Mutating a nanobody against a bacterial heavy metal transporter

The target, a heavy metal transporter from Pseudomonadota or possibly one domain of it: MYSFNVHGIGCGTCVRKITAAINNFDDEAVVEVDVAGGVVGVDSELEPREIRRVIEDAGYAVSAGAGAAQ

The starting nanobody, numbered sequentially rather than by an antibody scheme: QVQLQESGGGLVQAGGSLRLSCAASGRTSSLRIMGWFRQAPGKEREFVAAINWSGDSTKYVDSVKGRFTISRDNSKNTVYLEMNSLKPEDTAVYYCGATNVISIREIGRSSYLYWGQGTQVTVSS

Predicted starting complex, target first:
Amino acid sequence: MYSFNVHGIGCGTCVRKITAAINNFDDEAVVEVDVAGGVVGVDSELEPREIRRVIEDAGYAVSAGAGAAQ
Amino acid sequence: QVQLQESGGGLVQAGGSLRLSCAASGRTSSLRIMGWFRQAPGKEREFVAAINWSGDSTKYVDSVKGRFTISRDNSKNTVYLEMNSLKPEDTAVYYCGATNVISIREIGRSSYLYWGQGTQVTVSS
């Protein structure tokens, strides 16, 4: 599972948007959200850079170095 | 897609007990927290109880503490609400909700991604 530090996830609607954006590209992706920590965990066949792009295209900034396997 | 189906509602006398079930089906591997909300006529849907996917963390609204117990069976993807010492003010439609948010403390109603259709609980005096 890759972890992404995501800025701007301060509300429940952000959880829905990010989850939907990732599942649009991989409907088998497992997505979990730590709202207080600003972390999105993703288990997907997509590459981490592709996942980062999907999150950014949904309107959320992702910190450099995100996507490391944990 | 996740589908949630509630069951176990009904009519019970004050002081009585009911057990609600919520079965999750579909792509449940992302679900981290499941919970119960209730809505009485003319009121907003209010939080009742929640449990995380491991079952080691629970949260209850103060008005049900000591009377209601939330539990889960991961082998069945099912969450239960055991309701004891029921009062007329517990009368409501009870809804099951589910989310991929990992911390039970961070959950408002808007964080829940999936909802069941509801099951009626009526407590007569």
């Amino acid at each position: 599972m890759y972890s992404f530090n995501v800025h701007g996830i301060g509300c429940g609607t952000c959880v829905r948007k990010i989850t939907a954006a990732i599942n649009n590209f991989d409907d088998e992706a497992v997505v979990e959200v730590d709202v207080a920590g600003g972390v999105v965990g993703v288990d997907s066949e997509l590459e981490p850079r592709e996942i980062r792009r999907v999150i950014e295209d949904a309107g959320y900034a992702v910190s450099a170095g995100a996507g490391a396997a944990q | 897609q996740v589908q949630l189906q509630e069951s176990g509602g009904g009519l019970v006398q004050a002081g009585g007990s009911l057990r609600l079930s919520c079965a999750a089906s579909g792509r449940t591997s992302s679900l981290r927290i499941m919970g119960w909300f209730r809505q009485a006529p003319g009121k907003e849907r209010e939080f009742v109880a929640a449990i995380n996917w491991s079952g080691d963390s629970t949260k209850y609204v103060d008005s049900v503490k000591g009377r209601f117990t939330i539990s889960r069976d991961n082998s069945k993807n099912t969450v239960y609400l055991e309701m004891n010492s029921l009062k007329p003010e517990d009368t409501a439609v009870y809804y099951c909700g589910a989310t991929n948010v990992i911390s039970i403390r961070e959950i408002g109603r808007s964080s829940y991604l999936y909802w069941g259709q509801g099951t009626q609980v009526t407590v007569s005096s």

The site combined a target strand, Val30 to Asp34, with helical residues including Gly12, Val15, Arg16, Thr19, Val35 and Ala36, and a loop carrying Asp27 and Glu28. The nanobody's CDR1 met the loop and strand, while its CDR3 spanned the strand and helices. All structures and effects on binding were computed, not measured. Each mutant was compared with its parent, the best design up to that point.

Glu106Tyr probably impaired binding severely, according to the prediction. In CDR3, the glutamate had touched target Ala36 and hydrogen-bonded to its backbone, despite lying near the like-charged Asp34. The mutant had no reliable pose, so the ring's effect could not be traced.

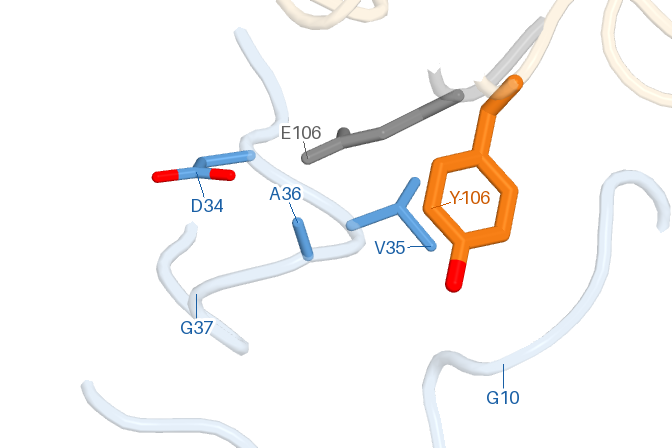
Glu106Tyr near target Asp34, Val35 and Ala36, with the old side chain gray, the new one orange and target residues blue. Here and below, any dashes link polar atoms that lie close in one sampled model; some don't hold up in repeat predictions, and the text doesn't count them.

It seemed from the modelling that the Ile102Lys, Glu106Leu and Leu113Ser variant bound far less strongly than the parent. Binder Ile102 had lain along target Glu32 to Asp34, and Leu113 against Arg16. Both hydrophobic side chains disappeared along with the glutamate, and no convincing pose remained to apportion blame.

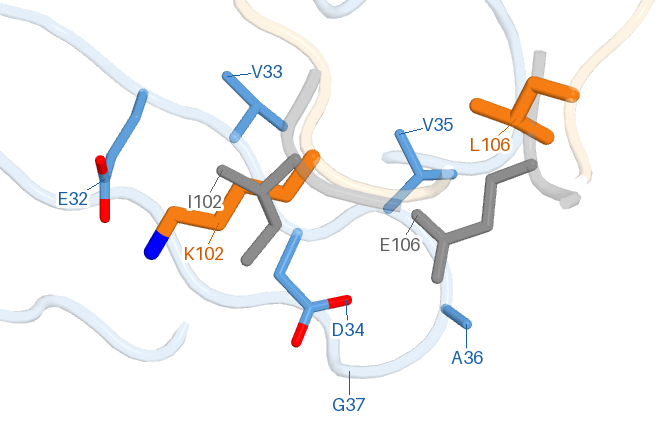
Glu106Leu and Ile102Lys, laid onto the parent's pose, beside target Glu32 to Gly37.

In silico, Arg32Ser was expected to lower affinity sharply. This CDR1 arginine had formed a salt bridge with target Glu32. Serine is short and neutral, which may explain why the complex could no longer be modelled with confidence.

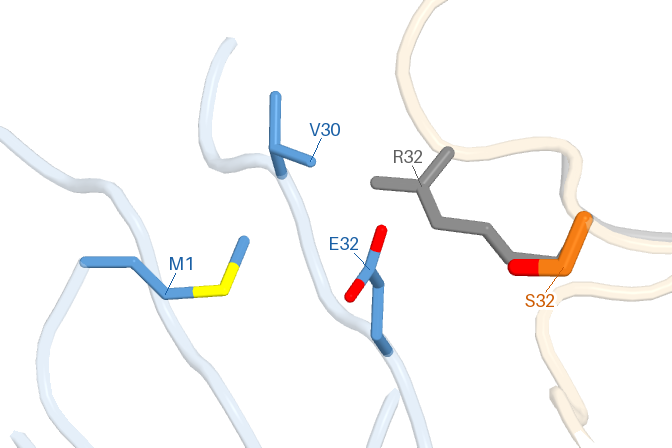
Arg32Ser near target Met1, Val30 and Glu32.

With Ser30Asp, predicted binding suffered. The CDR1 serine had hydrogen-bonded to the backbone of target Val31. The mutant's pose was uncertain, but a carboxylate cannot donate a hydrogen bond as a hydroxyl can.

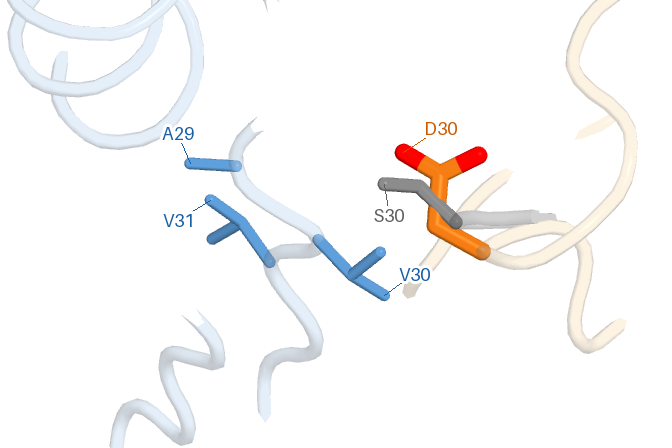
Ser30Asp beside target Ala29, Val30 and Val31.

The sequence containing Ile102Phe was predicted to bind much more loosely. Besides packing on the target strand, the isoleucine had made a backbone-to-backbone hydrogen bond with Val33. No dependable pose emerged, perhaps because a broad ring disturbed that close pairing.

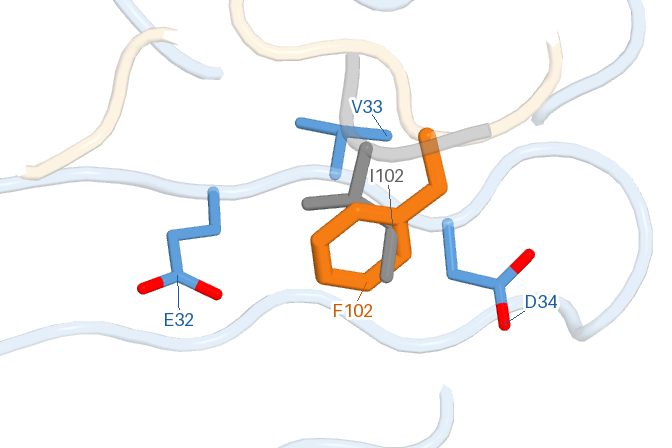
Ile102Phe beside target Glu32, Val33 and Asp34.

In the Ser30Glu variant, the modelled interaction was greatly weakened, and the pose was unresolved. Like aspartate, glutamate removed the hydroxyl facing target Val31, and its extra length may have been harder still to accommodate.

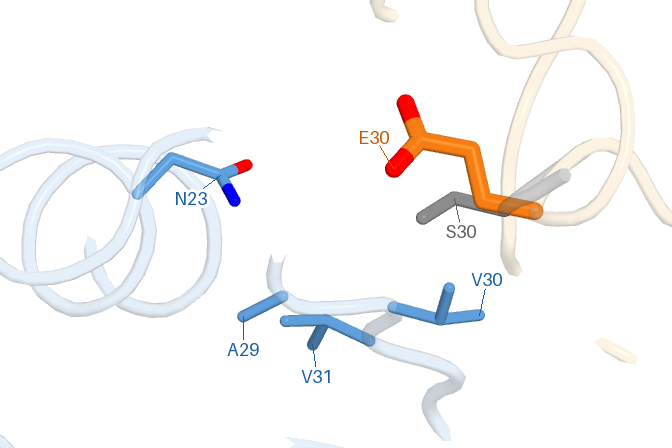
Ser30Glu near target Asn23 and Ala29 to Val31.

Ser110Asp probably improved binding, by the computed comparison. The CDR3 serine had only grazed target Gly12, Thr13 and Arg16, whereas aspartate settled against Gly12. Negative charge may suit this spot near Arg16, although no salt bridge appeared. This mutant became the parent.

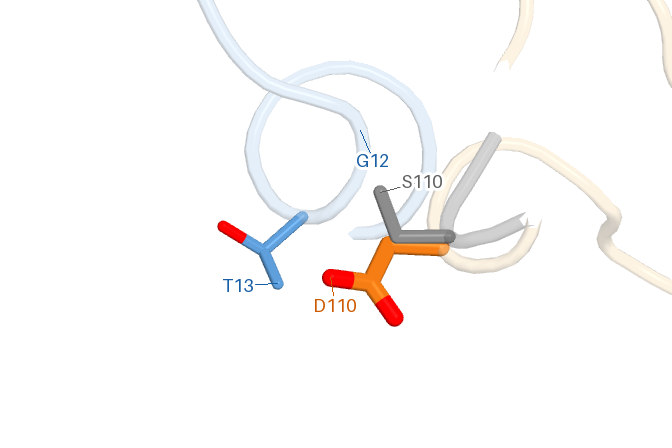
Ser110Asp beside target Gly12 and Thr13.

The Ser29Ala, Asn100Asp and Asp110Asn variant seemed, in the model, to bind far less strongly and had no trustworthy pose. Binder Ser29 had merely brushed target Val30, but Asn100 had hydrogen-bonded to Thr19 and the backbones of Val31 and Val33. Losing its amide was a plausible cause, though the acid beside target Gly12 went too.

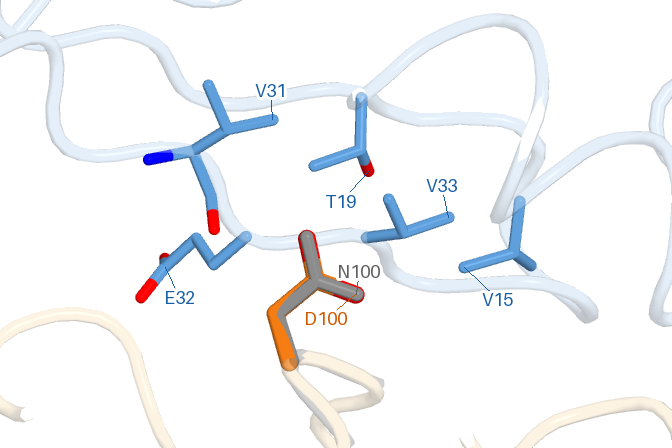
Asn100Asp, laid onto the parent's pose, among target Val15, Thr19 and Val31 to Val33.

In silico, combining Ile102Met, Ser111Gln and Leu113Met was expected to reduce affinity greatly. Flexible methionines replaced branched side chains resting on the target strand and on Arg16 and Thr19, while glutamine added bulk near Gly12 and Val15. The pose was uncertain, and any of the three could have been responsible.

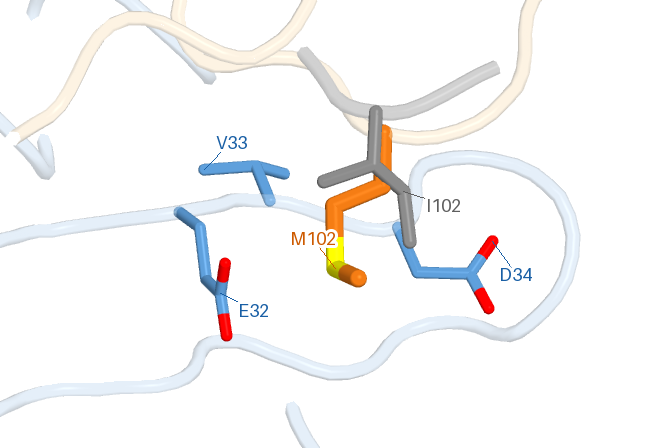
Ile102Met beside target Glu32, Val33 and Asp34.

With Ser30Ile, Glu106Tyr and Asp110Ser together, predicted binding suffered badly, leaving no credible pose. The mutant gave up the hydroxyl at target Val31, the glutamate at Ala36 and the aspartate at Gly12, so their costs could not be separated.

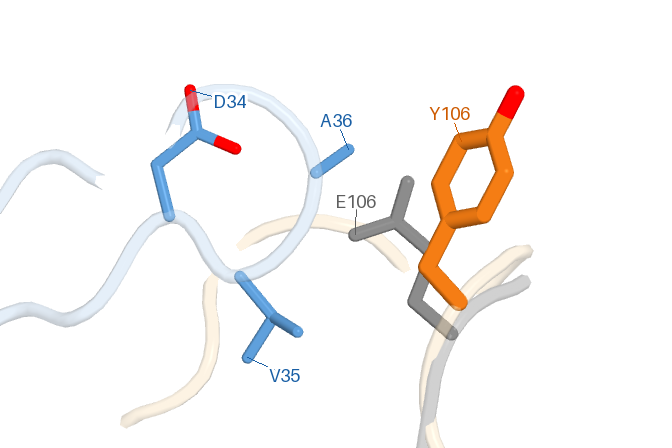
Glu106Tyr near target Asp34, Val35 and Ala36.

The sequence containing Arg105Glu was predicted to bind more tightly. Neither residue at this CDR3 position touched the target consistently, so contacts did not explain the gain. The charge reversal may have influenced the loop's own shape. It joined Ser110Asp in the new parent.

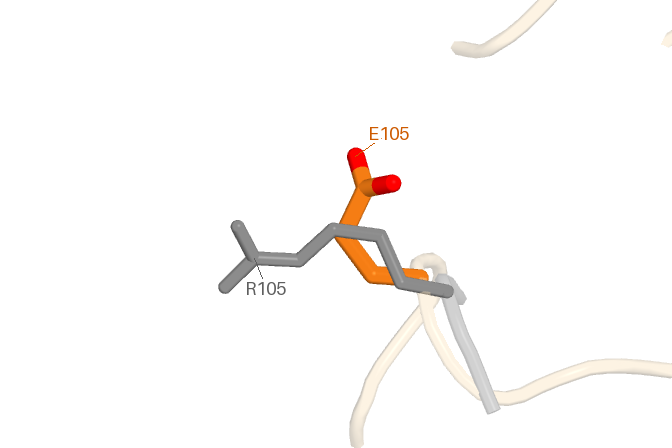
Arg105Glu, with no target residue close enough to be drawn.

In the Leu113Ile variant, the computed interaction was weakened. In this parent, leucine reached target Val15, Arg16 and Thr19, but isoleucine retained only Arg16. Branching nearer the backbone apparently covered the helix less well.

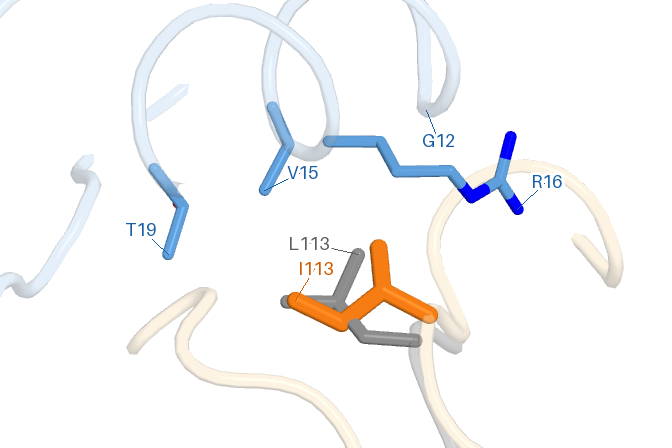
Leu113Ile near target Gly12, Val15, Arg16 and Thr19.

Arg32Thr probably impaired binding severely, the model indicated. Threonine still touched target Glu32 but could not form the salt bridge. Binder Asn100 also lost its packing on Glu32, and Glu106 its hydrogen bond to Ala36. Together with the serine result, this suggested that arginine's charge and reach both mattered.

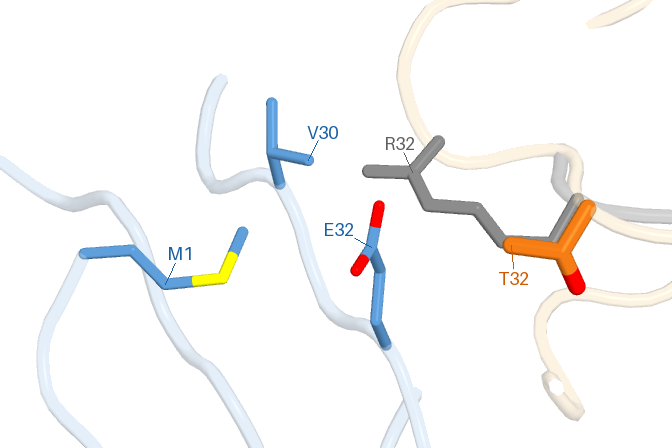
Arg32Thr near target Met1, Val30 and Glu32.

It seemed that the Ser29Gly, Ser30Ala and Ile102Val variant had lower predicted affinity than the parent. Valine preserved isoleucine's strand contacts, and glycine skimmed target Val30 as serine had. Alanine, however, lost the hydrogen bond to Val31, making it the likeliest cause. Binder Arg27 also stopped packing on target Asp27, and Tyr112 lost its backbone hydrogen bond to Arg16.

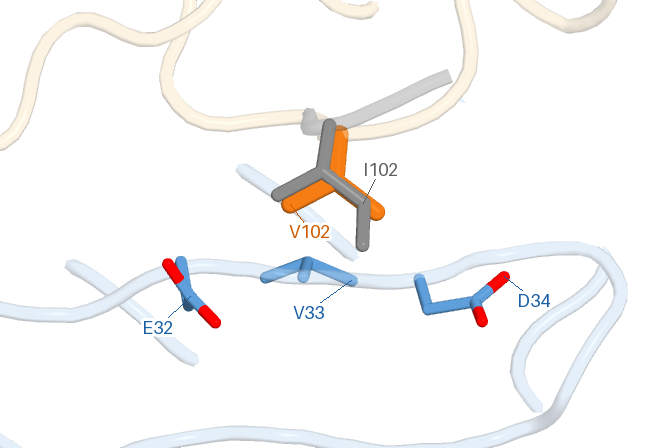
Ile102Val beside target Glu32, Val33 and Asp34.

In silico, Ser30Gly alone was expected to lower affinity. It lost the bond to target Val31, and binder Arg27 and Tyr112 lost the same contacts as in the preceding mutant. Smallness was apparently not enough without the hydroxyl.

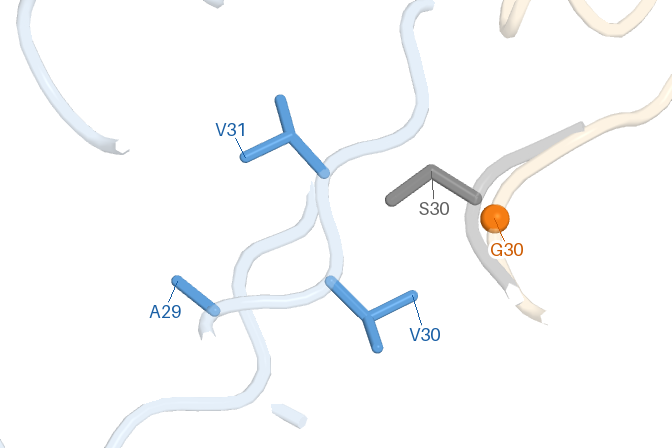
Ser30Gly beside target Ala29, Val30 and Val31.

As for Ser30Lys, predicted binding suffered greatly. The long side chain hydrogen-bonded to the backbone of target Asp27 instead of Val31. Binder Glu106 gained a bond to the Val35 backbone, while Tyr112 lost its bond to Arg16. The new bonds evidently did not replace the serine's short link to the strand.

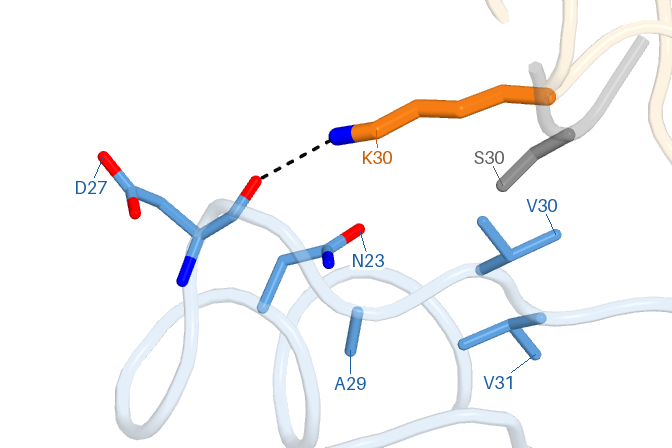
Ser30Lys near target Asn23, Asp27 and Ala29 to Val31.

The sequence containing Tyr112Asp was predicted to bind much more loosely. In place of tyrosine's backbone hydrogen bond to target Arg16, aspartate formed a salt bridge with it and touched Gly12 and Thr13. Elsewhere, binder Arg27 lost its bond to the Asp27 backbone and its packing on Glu28, meeting Asn23 instead, and Asn100 slipped off Glu32. An attractive local pairing may thus have shifted the whole binder unfavorably.

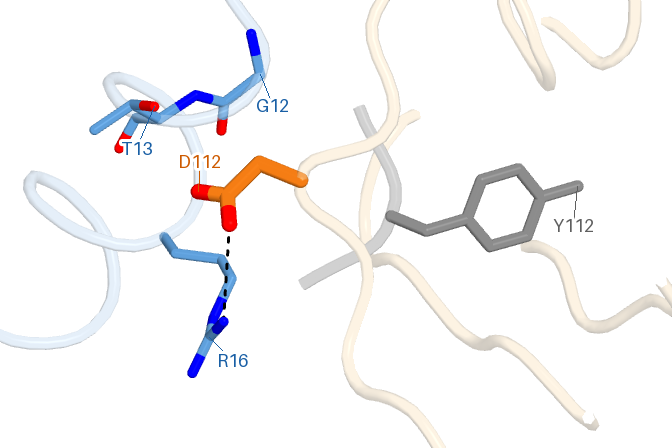
Tyr112Asp near target Gly12, Thr13 and Arg16, with the parent laid onto the new pose.

In the Glu106Arg variant, the modelled interaction was weakened. Reversing the charge near target Asp34 might have been expected to help, but arginine made no lasting contact and gave up the glutamate's hold on Ala36.

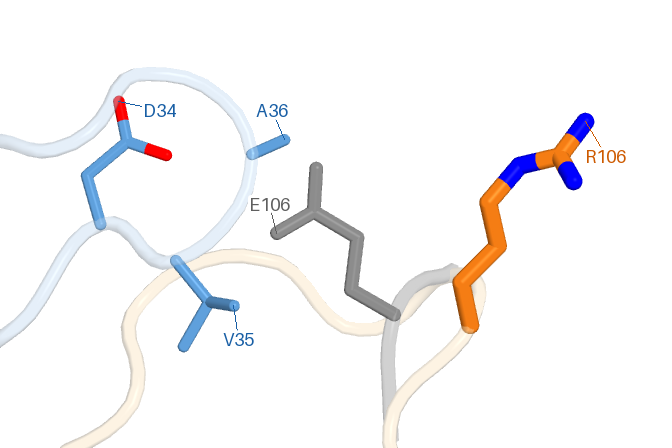
Glu106Arg near target Asp34, Val35 and Ala36.

Ser103Asp, Glu106Tyr and Gly108Thr together probably improved binding, as computed, and were kept. Tyrosine packed on target Val35 and Ala36, giving up the hydrogen bond but removing the like charge near Asp34. Binder Asp103 made no regular contact, and Thr108 just grazed Gly12. Ser111 now packed on target Gly12 and Val15, while Tyr112 lost its bond to Arg16. Since Glu106Tyr alone had fared badly in the starting design, the surrounding CDR3 mutations may have let the ring fit, but no single change could be credited.

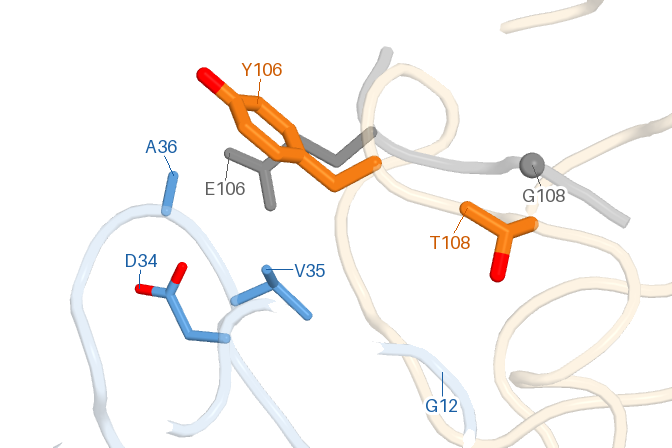
Glu106Tyr and Gly108Thr near target Gly12, Asp34, Val35 and Ala36.

This mutant was the best overall, with a confidently modelled interface and far stronger predicted binding than the start. It carried Ser103Asp, Arg105Glu, Glu106Tyr, Gly108Thr and Ser110Asp.

Its sequence: QVQLQESGGGLVQAGGSLRLSCAASGRTSSLRIMGWFRQAPGKEREFVAAINWSGDSTKYVDSVKGRFTISRDNSKNTVYLEMNSLKPEDTAVYYCGATNVIDIEYITRDSYLYWGQGTQVTVSS

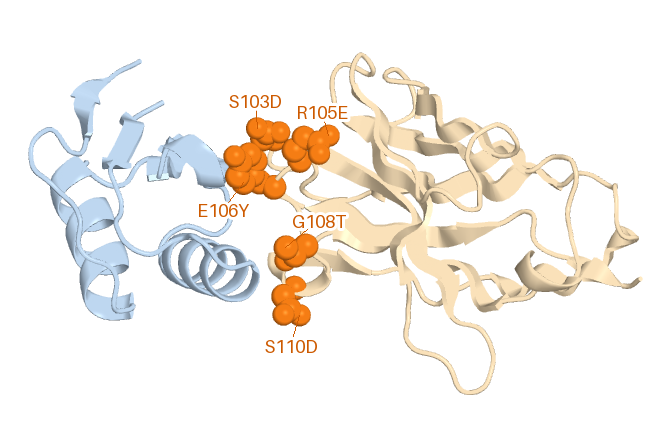
The final complex, with the target pale blue, the binder pale orange and side chains that differ from the start as orange spheres.

The predictions favored preserving the binder's grip on the target strand: a small hydroxyl at position 30 for the Val31 backbone, arginine at 32 for Glu32, and Asn100 and a β-branched residue at 102 pairing with Val33. Binder Arg27, bridging to target Asp27, and Val101, packing on Val15 and Val35, also carried the interface but were never varied. Along the helix, the models preferred leucine at 113 over Arg16 and Thr19, aspartate at 110 against Gly12, and retention of Tyr112.

The predicted gains all came from CDR3 positions 103 to 110, including glutamate at 105 and, only in its final surroundings, tyrosine at 106. The predictions argued against replacing Ser30, shortening Arg32, putting an aromatic ring at 102, or adding charges at 106 or 112 merely because the target offered an opposite charge nearby.